Client: The target is a GIY-YIG nuclease family protein from Chloroflexota. Its sequence, possibly one domain of the full protein, is: MTFPEASKGSYLLLLQLEAPSRLTIGRLGTFDFPQGWLVYTGSALGSGGLRGRLKHHLAPVKKSHWHVDYLRQAAVCREVWYAVGDVSFEHDWAATLLKLPDASIPVARFGASDCRCPTHLVAFADRPQIDAFNALAEIKVQGWLVSWIAPQRSQRPRRKNQRKVAKDAKHSFKGSPEP
The binder is a 63-residue minibinder, and its starting sequence is: MTIKEGIELGKGAKNFTKEQRKELKKKMEEILDKLIERYGDMDRLDDEEWEFYLTYAETFYDD

Backbone model:
């Protein structure tokens, strides 16, 4: 699966957590995450742009290195919101997420070690809607639906409008019976 | 070992012996652990550190 945009930009990962989870995030600590959605904000201003950075984030996780990798052991990325630009929008978008209804902070300062944001990881009970986000955001995002398709395991093979299963991150990631 | 040296050696590692690859992996993981402790997130890596991580992942991800 390949993200279509190669330009520099900023992004949000919409991760679905289908059950409450207690996760240890590297050396950061152990935290309780409610069932629902986790939205992580980041920037892709380095080599390879959005495509390169998102290829890494969406690839199967074989070993957790970065803090977000540990979330992907339990949560599945279903959607990416993004915008092209050669300056980072991640801090403004992190603040925008906190203005959405029912936003919460499961891990204070997640992804924000060198900035003043309260967090770059915001949790919601229900899936955040792109139109609600864009109504508040100064820099609007586009959406890209992540789908995982196992060759022999179509989820609803005869259903019209069946959403493709998001590509699982690794051999052990939930929802992928294949490596 | 420096970050630049890790990048150079990692890109050449397909020609290494198993023992040389194992030693290189160990040295690169020591640097990677420091980057993770310092930043937590790969989005904070500068361009050279990012290339280092990508080189490590491409060289050893399937080992």
């Amino acid at each position: 699966m390949t993200f279509p945009e190669a330009s520099k930009g900023s992004y949000l990962l919409l991760l679905q957590l289908e059950a409450p989870s207690r996760l240890t995030i590297g050396r950061l600590g152990t935290f309780d995450f409610p069932q629902g959605w986790l939205v992580y904000t980041g920037s892709a201003l380095g080599s390879g742009g959005l495509r390169g950075r998102l290829k890494h984030h969406l690839a199967p996780v074989k070993k957790s290195h970065w803090h977000v990798d540990y979330l992907r052991q339990a949560a599945v990325c279903r959607e990416v919101w993004y915008a092209v630009g050669d300056v980072s929008f991640e801090h403004d978008w992190a603040a925008t997420l906190l203005k959405l209804p029912d936003a919460s902070i499961p891990v204070a300062r997640f992804g924000a070690s060198d900035c003043r944001c309260p967090t770059h990881l915001v949790a919601f009970a229900d899936r955040p809607q792109i139109d609600a986000f864009n109504a508040l955001a100064e820099i609007k995002v586009q959406g890209w639906l992540v789908s995982w398709i196992a060759p022999q395991r179509s989820q609803r093979p005869r259903r019209k409008n069946q959403r493709k299963v998001a590509k699982d991150a690794k051999h052990s990631f939930k929802g992928s019976p294949e490596p | 070992m420096t970050i630049k040296e890790g990048i150079e050696l990692g890109k050449g590692a397909k020609n290494f012996t198993k023992e040389q690859r194992k030693e290189l992996k160990k040295k690169m993981e020591e640097i990677l652990d420091k980057l993770i402790e310092r930043y937590g997130d790969m989005d904070r890596l500068d361009d050279e550190e990012w290339e280092f991580y990508l080189t490590y992942a491409e060289t050893f991800y399937d080992d």
Where do the two meet?

Consultant: Mostly around the target's H56, H57, H65 and W66, where the binder's L32, I36, M42, L45 and Y53 gather. Beside that patch, the binder loop from G40 to R44 runs past the target's Y11, Y40, H67, E90 and G111. The binder's W50 sits by R53 and S47, and its tail lies near K62. Every structure here is modelled, and every call of stronger or weaker binding is read from those models, not from an experiment.

Client: Take I36V+L45K+Y56R. I36 packs against the target's H65 and W66, L45 against W66, and Y56 only grazes H65. What happens?

Consultant: Predicted affinity decreases, so the working design stays as it is. The model finds no dependable placement for this variant, so there are no new contacts to read. A likely factor is that lysine puts a charge where leucine met the W66 ring, but the three replacements can't be separated.

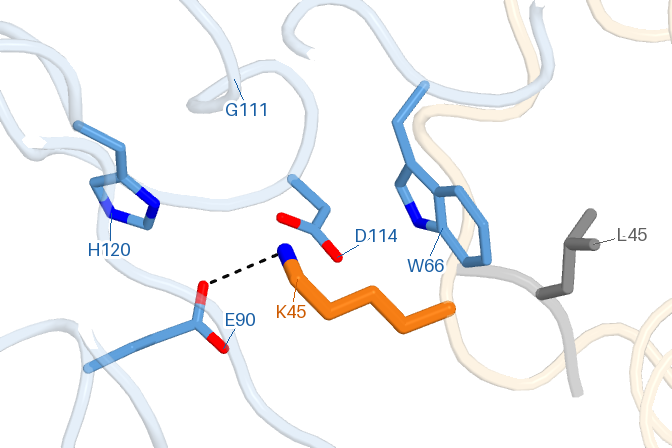
Close-up of L45K near the target's W66, E90 and G111, with the old side chain in gray, the new one in orange and the target's residues in blue. The close-ups each come from a single predicted structure, whose polar contacts are dashed; the text follows the consensus of the predictions, so the two can differ.

Client: Next is L45R+Y53W+D62L. L45 still covers W66, Y53 packs on H56 and W66 and hydrogen-bonds to H56, and D62 lightly meets K62.

Consultant: This variant ranks lower, and the working design is kept. Again the binder has no reliable predicted position. One plausible contributor is D62L, which gives up a negative charge beside the target's positive K62, though the blame could lie with any of the three.

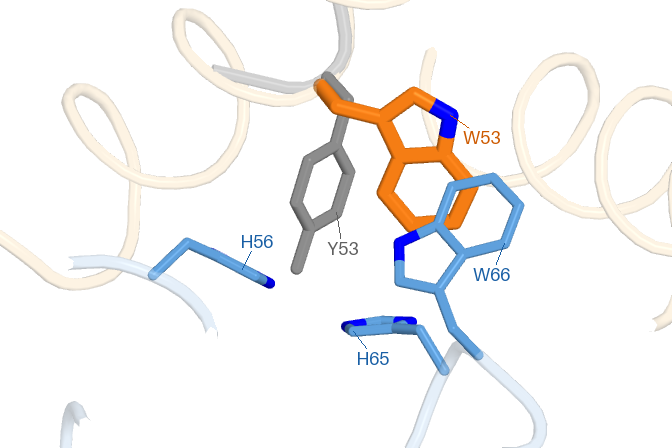
Close-up of Y53W by the target's H56, H65 and W66, with the variant laid onto the earlier design's pose.

Client: What about L45F alone? It keeps a hydrophobic side chain over W66.

Consultant: It is predicted to weaken binding, and here the effect belongs to one replacement. The working design doesn't change. The modelled pose is too uncertain to show where F45 goes. Since phenylalanine is also hydrophobic, greasiness alone doesn't seem to be enough at this position; the larger ring may simply fit less well.

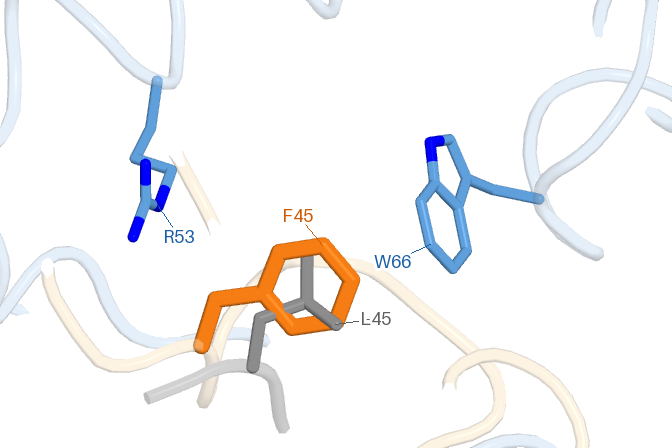
Close-up of L45F beside the target's R53 and W66.

Client: Y61F, then. Y61 lies in the tail, where its backbone hydrogen-bonds to K62 and its side chain packs on the same residue.

Consultant: Predicted affinity is essentially unchanged, so the working design stays. F61 moves its packing to the target's H65, and the K62 contacts disappear. Perhaps one modest aromatic contact stands in for another, with the hydroxyl adding little.

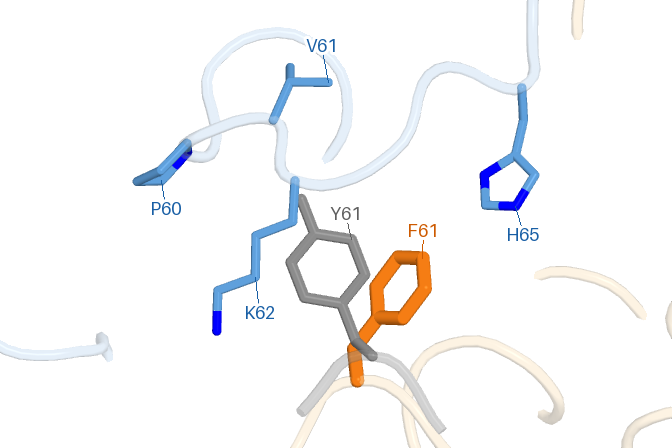
Close-up of Y61F near the target's P60, V61, K62 and H65.

Client: Now D43E+Y56H+Y61I. D43 hydrogen-bonds to the target's Y11 and Y40 and to the backbone of S43, packs on G42, and forms a salt bridge with R53. Y56 grazes H65, and Y61 holds K62 as before.

Consultant: There is a predicted gain, and this variant becomes the working design. E43 keeps Y11 and Y40, adds a hydrogen bond to H57, and packs on Y11, Y40, G42 and S43, while the R53 salt bridge drops out. H56 still only grazes H65, and I61 keeps just its backbone bond to K62. Glutamate's extra length probably helps it reach more of this polar pocket, but the gain belongs to the set.

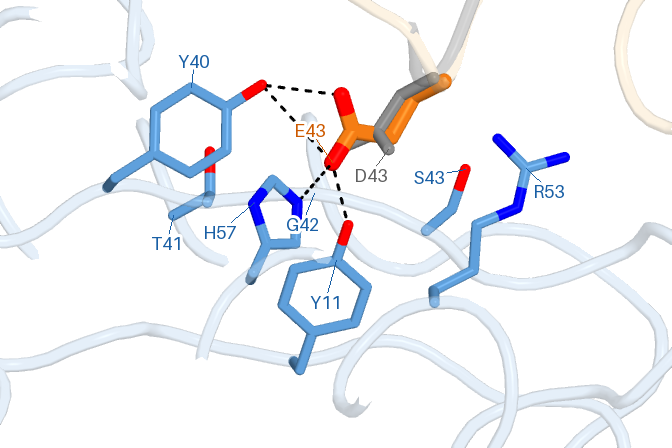
Close-up of D43E among the target's Y11, Y40, G42, S43, R53 and H57.

Client: Building on that, H56Y+I61D+D62N returns tyrosine to position 56 and changes both tail residues. I61 offers only its backbone bond to K62, and D62 lightly touches K62.

Consultant: Predicted affinity increases by a large margin, and the variant is carried forward. D61 hydrogen-bonds to and packs on the target's H65, N62 hydrogen-bonds to K62, and Y56 lightly meets K63 and H65. The binder's Y53 also regains its hydrogen bond to H56. Polar tail side chains plausibly suit this lysine- and histidine-rich edge better than isoleucine does, though the share of each replacement is unknown.

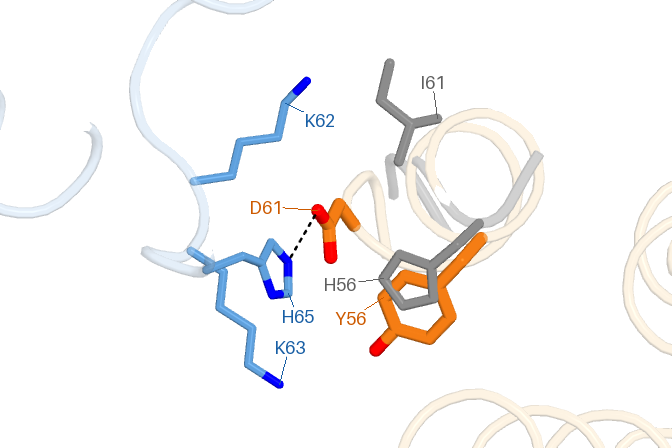
Close-up of I61D and H56Y near the target's K62, K63 and H65.

Client: Consider I36N+L45N+Y53F. I36 packs on H65 and W66, L45 on W66, and Y53 on H56, H65 and W66, with its hydrogen bond to H56.

Consultant: A large predicted loss, so the working design holds. The model can't place this binder with any confidence. Two polar asparagines replacing hydrophobic side chains around W66 would be expected to hurt, but Y53F may contribute too.

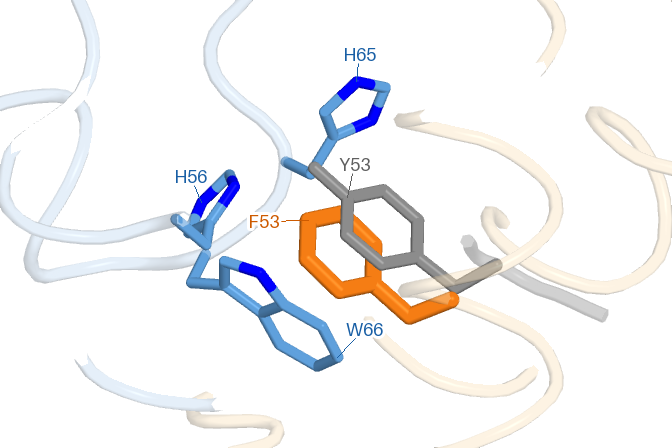
Close-up of Y53F by the target's H56, H65 and W66.

Client: And Y39L+D41N+L45P? Y39 lightly meets S113, D41 lightly meets Y40, W66, H67 and G111, and L45 covers W66.

Consultant: It ranks far lower, and nothing is carried forward. No trustworthy pose emerges. Proline is smaller than leucine and probably covers less of W66, yet the other two replacements could matter as much.

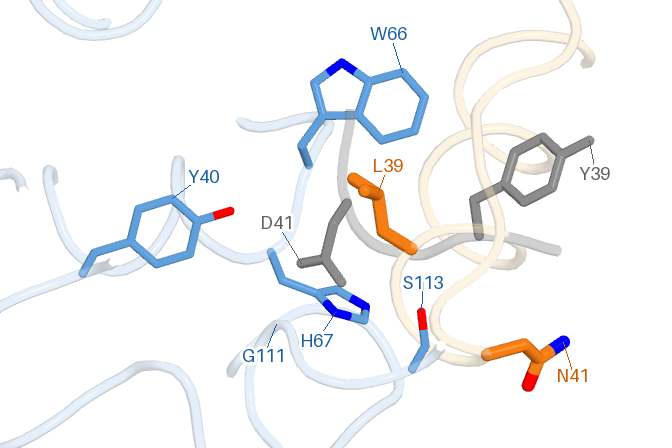
Close-up of Y39L and D41N near the target's Y40, W66, H67, G111 and S113, with the variant laid onto the earlier design's pose.

Client: G40P+R44N+Y53F touches the loop at both ends. G40 shares a backbone-to-backbone hydrogen bond with H67. R44 forms salt bridges with E90 and D114, and its side chain bonds to the backbone of G111. Y53 is as described.

Consultant: This combination is predicted to weaken binding severely, and the working design remains. The model leaves the variant without a settled position. Asparagine has no charge to offer E90 and D114, which may be part of the cause; G40P and Y53F can't be ruled out.

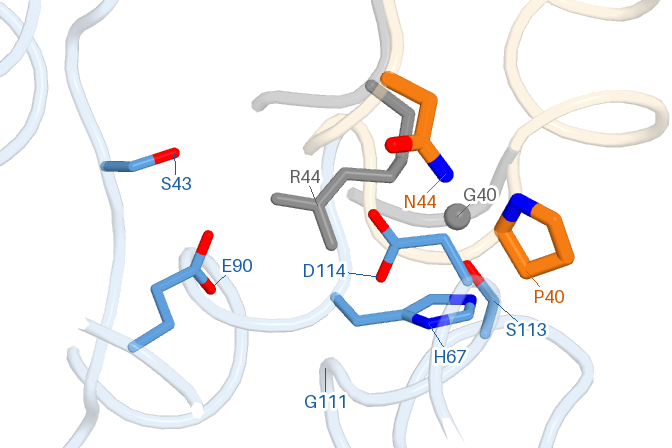
Close-up of R44N and G40P near the target's H67, E90, G111 and D114, with the variant laid onto the earlier design's pose.

Client: M42E by itself: M42 packs on the target's R53, H56, H57 and W66.

Consultant: Predicted affinity decreases, and the working design is unchanged. E42 does find contacts: its backbone hydrogen-bonds to R53, its side chain bonds to H56, and it packs on H57 and W66. But its negative charge also sits close to the target's D69, and that repulsion is a reasonable suspect.

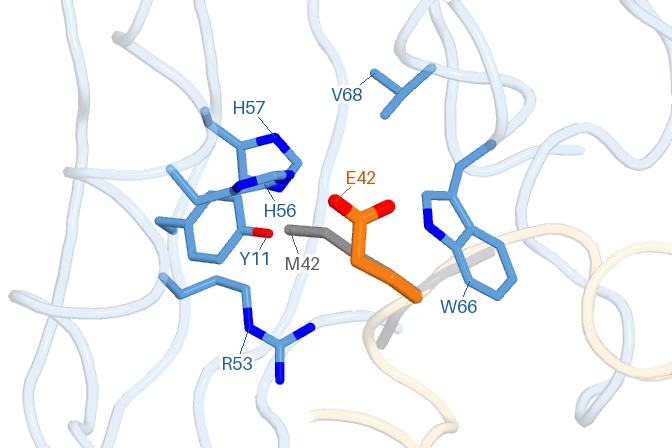
Close-up of M42E among the target's R53, H56, H57 and W66.

Client: I36M+E37F+D41P changes the end of the helix and the loop after it. I36 packs on H65 and W66, E37 grazes R27, and D41 makes its light contacts.

Consultant: The variant ranks far lower, and the working design stays. M36 still packs on H65 and W66, F37 has no lasting partner, and P41 makes only light contacts. Nearby, the G40 bond to H67 is gone, L32 no longer packs on H65, and M42 leaves R53. Those losses fit the drop, but don't show which replacement causes it.

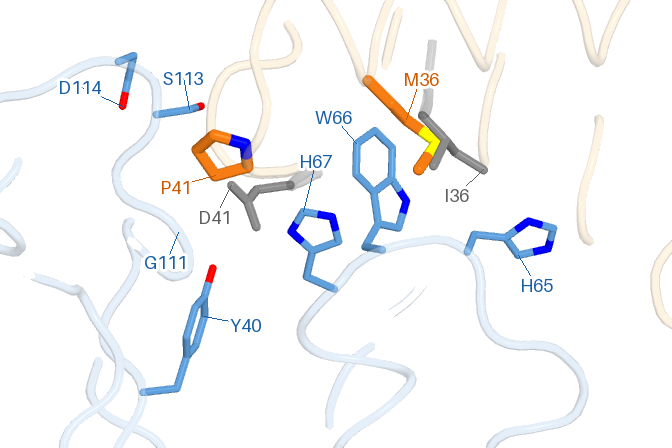
Close-up of D41P and I36M near the target's Y40, H65, W66, H67 and G111.

Client: D47Q alone? The side chain of D47 hydrogen-bonds to S47 of the target, at both its side chain and its backbone.

Consultant: There is a predicted loss, and D47 is retained. Q47 keeps the bond to the S47 backbone and packs on that residue, but the side-chain bond is missing. D61 also stops packing on H65. Glutamine is longer and uncharged, which may make it a poorer match for S47.

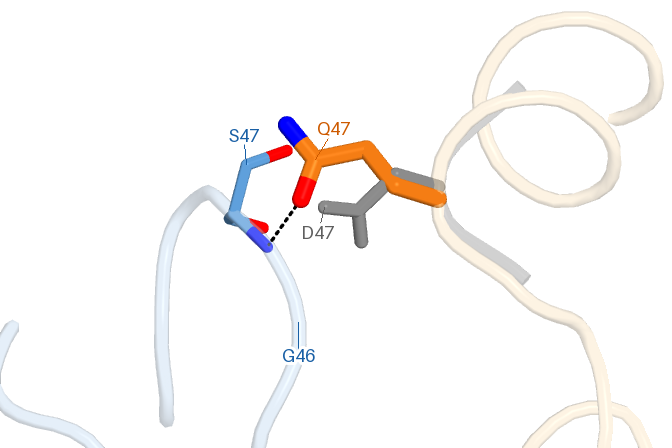
Close-up of D47Q at the target's G46 and S47.

Client: Then R44E+D47Y+N62S. R44 has its salt bridges to E90 and D114, D47 holds S47, and N62 hydrogen-bonds to K62.

Consultant: Predicted affinity falls sharply, so the variant is set aside. E44 hydrogen-bonds to S113 but places a negative charge near D114. Y47 packs on G46 instead of bonding to S47, and S62 barely reaches K62. Reversing the charge at 44 is a likely contributor, alongside the other lost contacts.

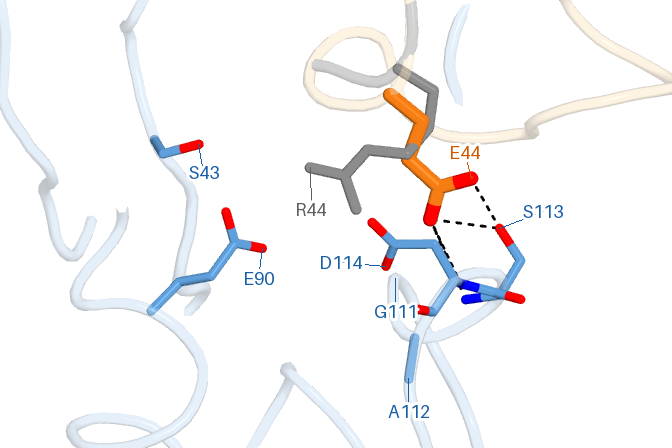
Close-up of R44E near the target's S43, E90, G111, S113 and D114.

Client: E29K+G40R+Y53V? E29 lightly touches K63, G40 has its backbone bond to H67, and Y53 packs on H56, H65 and W66.

Consultant: Binding is predicted to weaken greatly, and the working design stands. No pose is convincing. E29K brings a positive charge towards K63, and valine has neither the ring nor the hydroxyl of Y53; either could matter, as could arginine at 40.

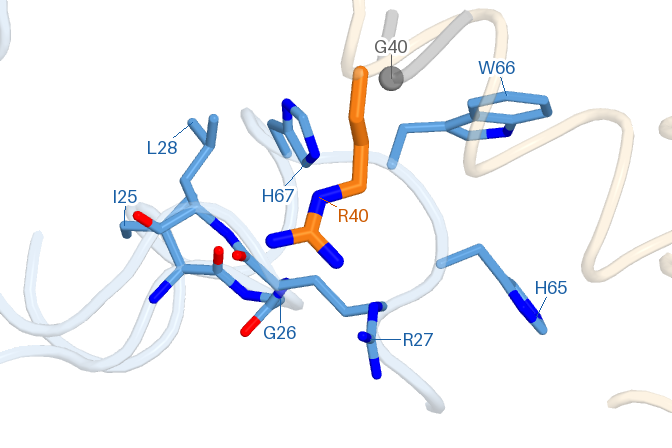
Close-up of G40R around the target's R27, H65, W66 and H67, with the variant laid onto the earlier design's pose.

Client: E37M+G40D+D41E puts acids at both 40 and 41. E37 grazes R27, while G40 and D41 are as before.

Consultant: It ranks much lower, and the working design is kept. M37 packs on R27, D40 hydrogen-bonds to S113, and E41 packs on Y40 and G111. Against that, the G40 backbone bond to H67 is lost, and L32 no longer packs on W66. The new contacts evidently don't compensate, though the cause can't be pinned to one position.

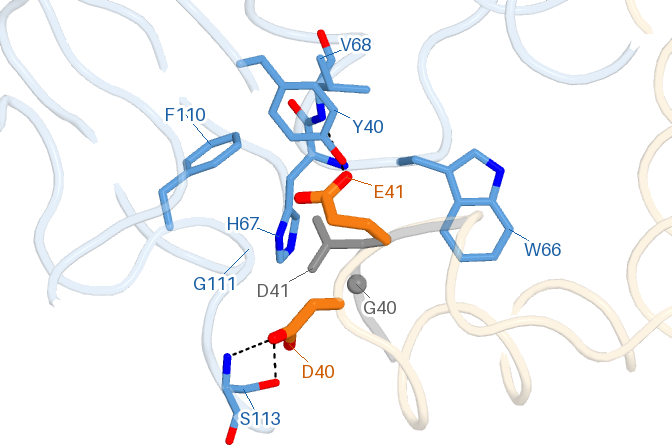
Close-up of D41E and G40D near the target's Y40, W66, H67, G111 and S113.

Client: M42L: M42 packs on R53, H56, H57 and W66. What does leucine do?

Consultant: It is predicted to strengthen binding, and it becomes the working design. L42 packs on H56, H57 and W66 but leaves R53. The R44 bond to the G111 backbone and the Y53 bond to H56 also drop out. The position stays hydrophobic, but the contacts don't explain why leucine ranks above methionine.

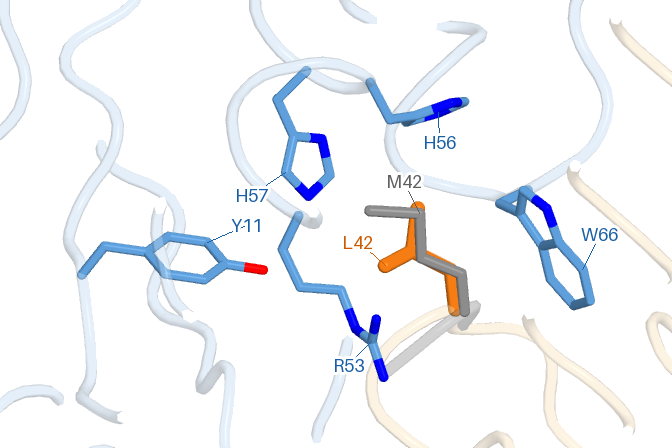
Close-up of M42L among the target's R53, H56, H57 and W66.

Client: Which design ranks highest overall?

Consultant: The one with M42L, carrying D43E, I61D and D62N as well, with tyrosine at 56 as at the start. It is predicted to bind far better than the starting design, and its modelled interface is confident. Its sequence is: MTIKEGIELGKGAKNFTKEQRKELKKKMEEILDKLIERYGDLERLDDEEWEFYLTYAETFDND

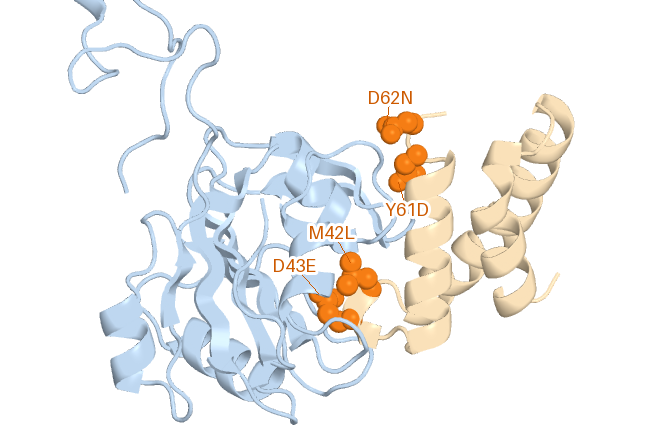
The whole final complex, with the target in pale blue, the binder in pale orange, and the side chains that differ from the start as orange spheres.

Client: So what does this target want from a binder?

Consultant: The predictions favor a hydrophobic cluster over the target's H56, H57, H65 and W66. L32, I36, L42, L45 and Y53 supply it. At 42, leucine is favored and glutamate disfavored, each tested alone. At 45, leucine is best kept, since even phenylalanine alone is predicted to weaken binding. Changes at 36 and 53 appear only in weaker combinations, so keeping isoleucine and tyrosine is the cautious choice.

Around that cluster, the polar contacts call for specific partners. Glutamate at 43 suits Y11, Y40 and H57, although it arrives with other replacements. A positive residue at 44 faces E90 and D114, so neutral or negative ones look risky. Aspartate at 47 suits S47, and glutamine alone ranks lower. Glycine at 40 and aspartate at 41 are also worth keeping, though their replacements are never tested alone.

In the tail, D61 and N62 suit H65 and K62, but their gain is shared with Y56. Position 61 may be fairly tolerant, since Y61F alone changes little. What to avoid, then, is charge or bulk over W66, negative charge near D69 or D114, and disturbance of the loop from 40 to 44.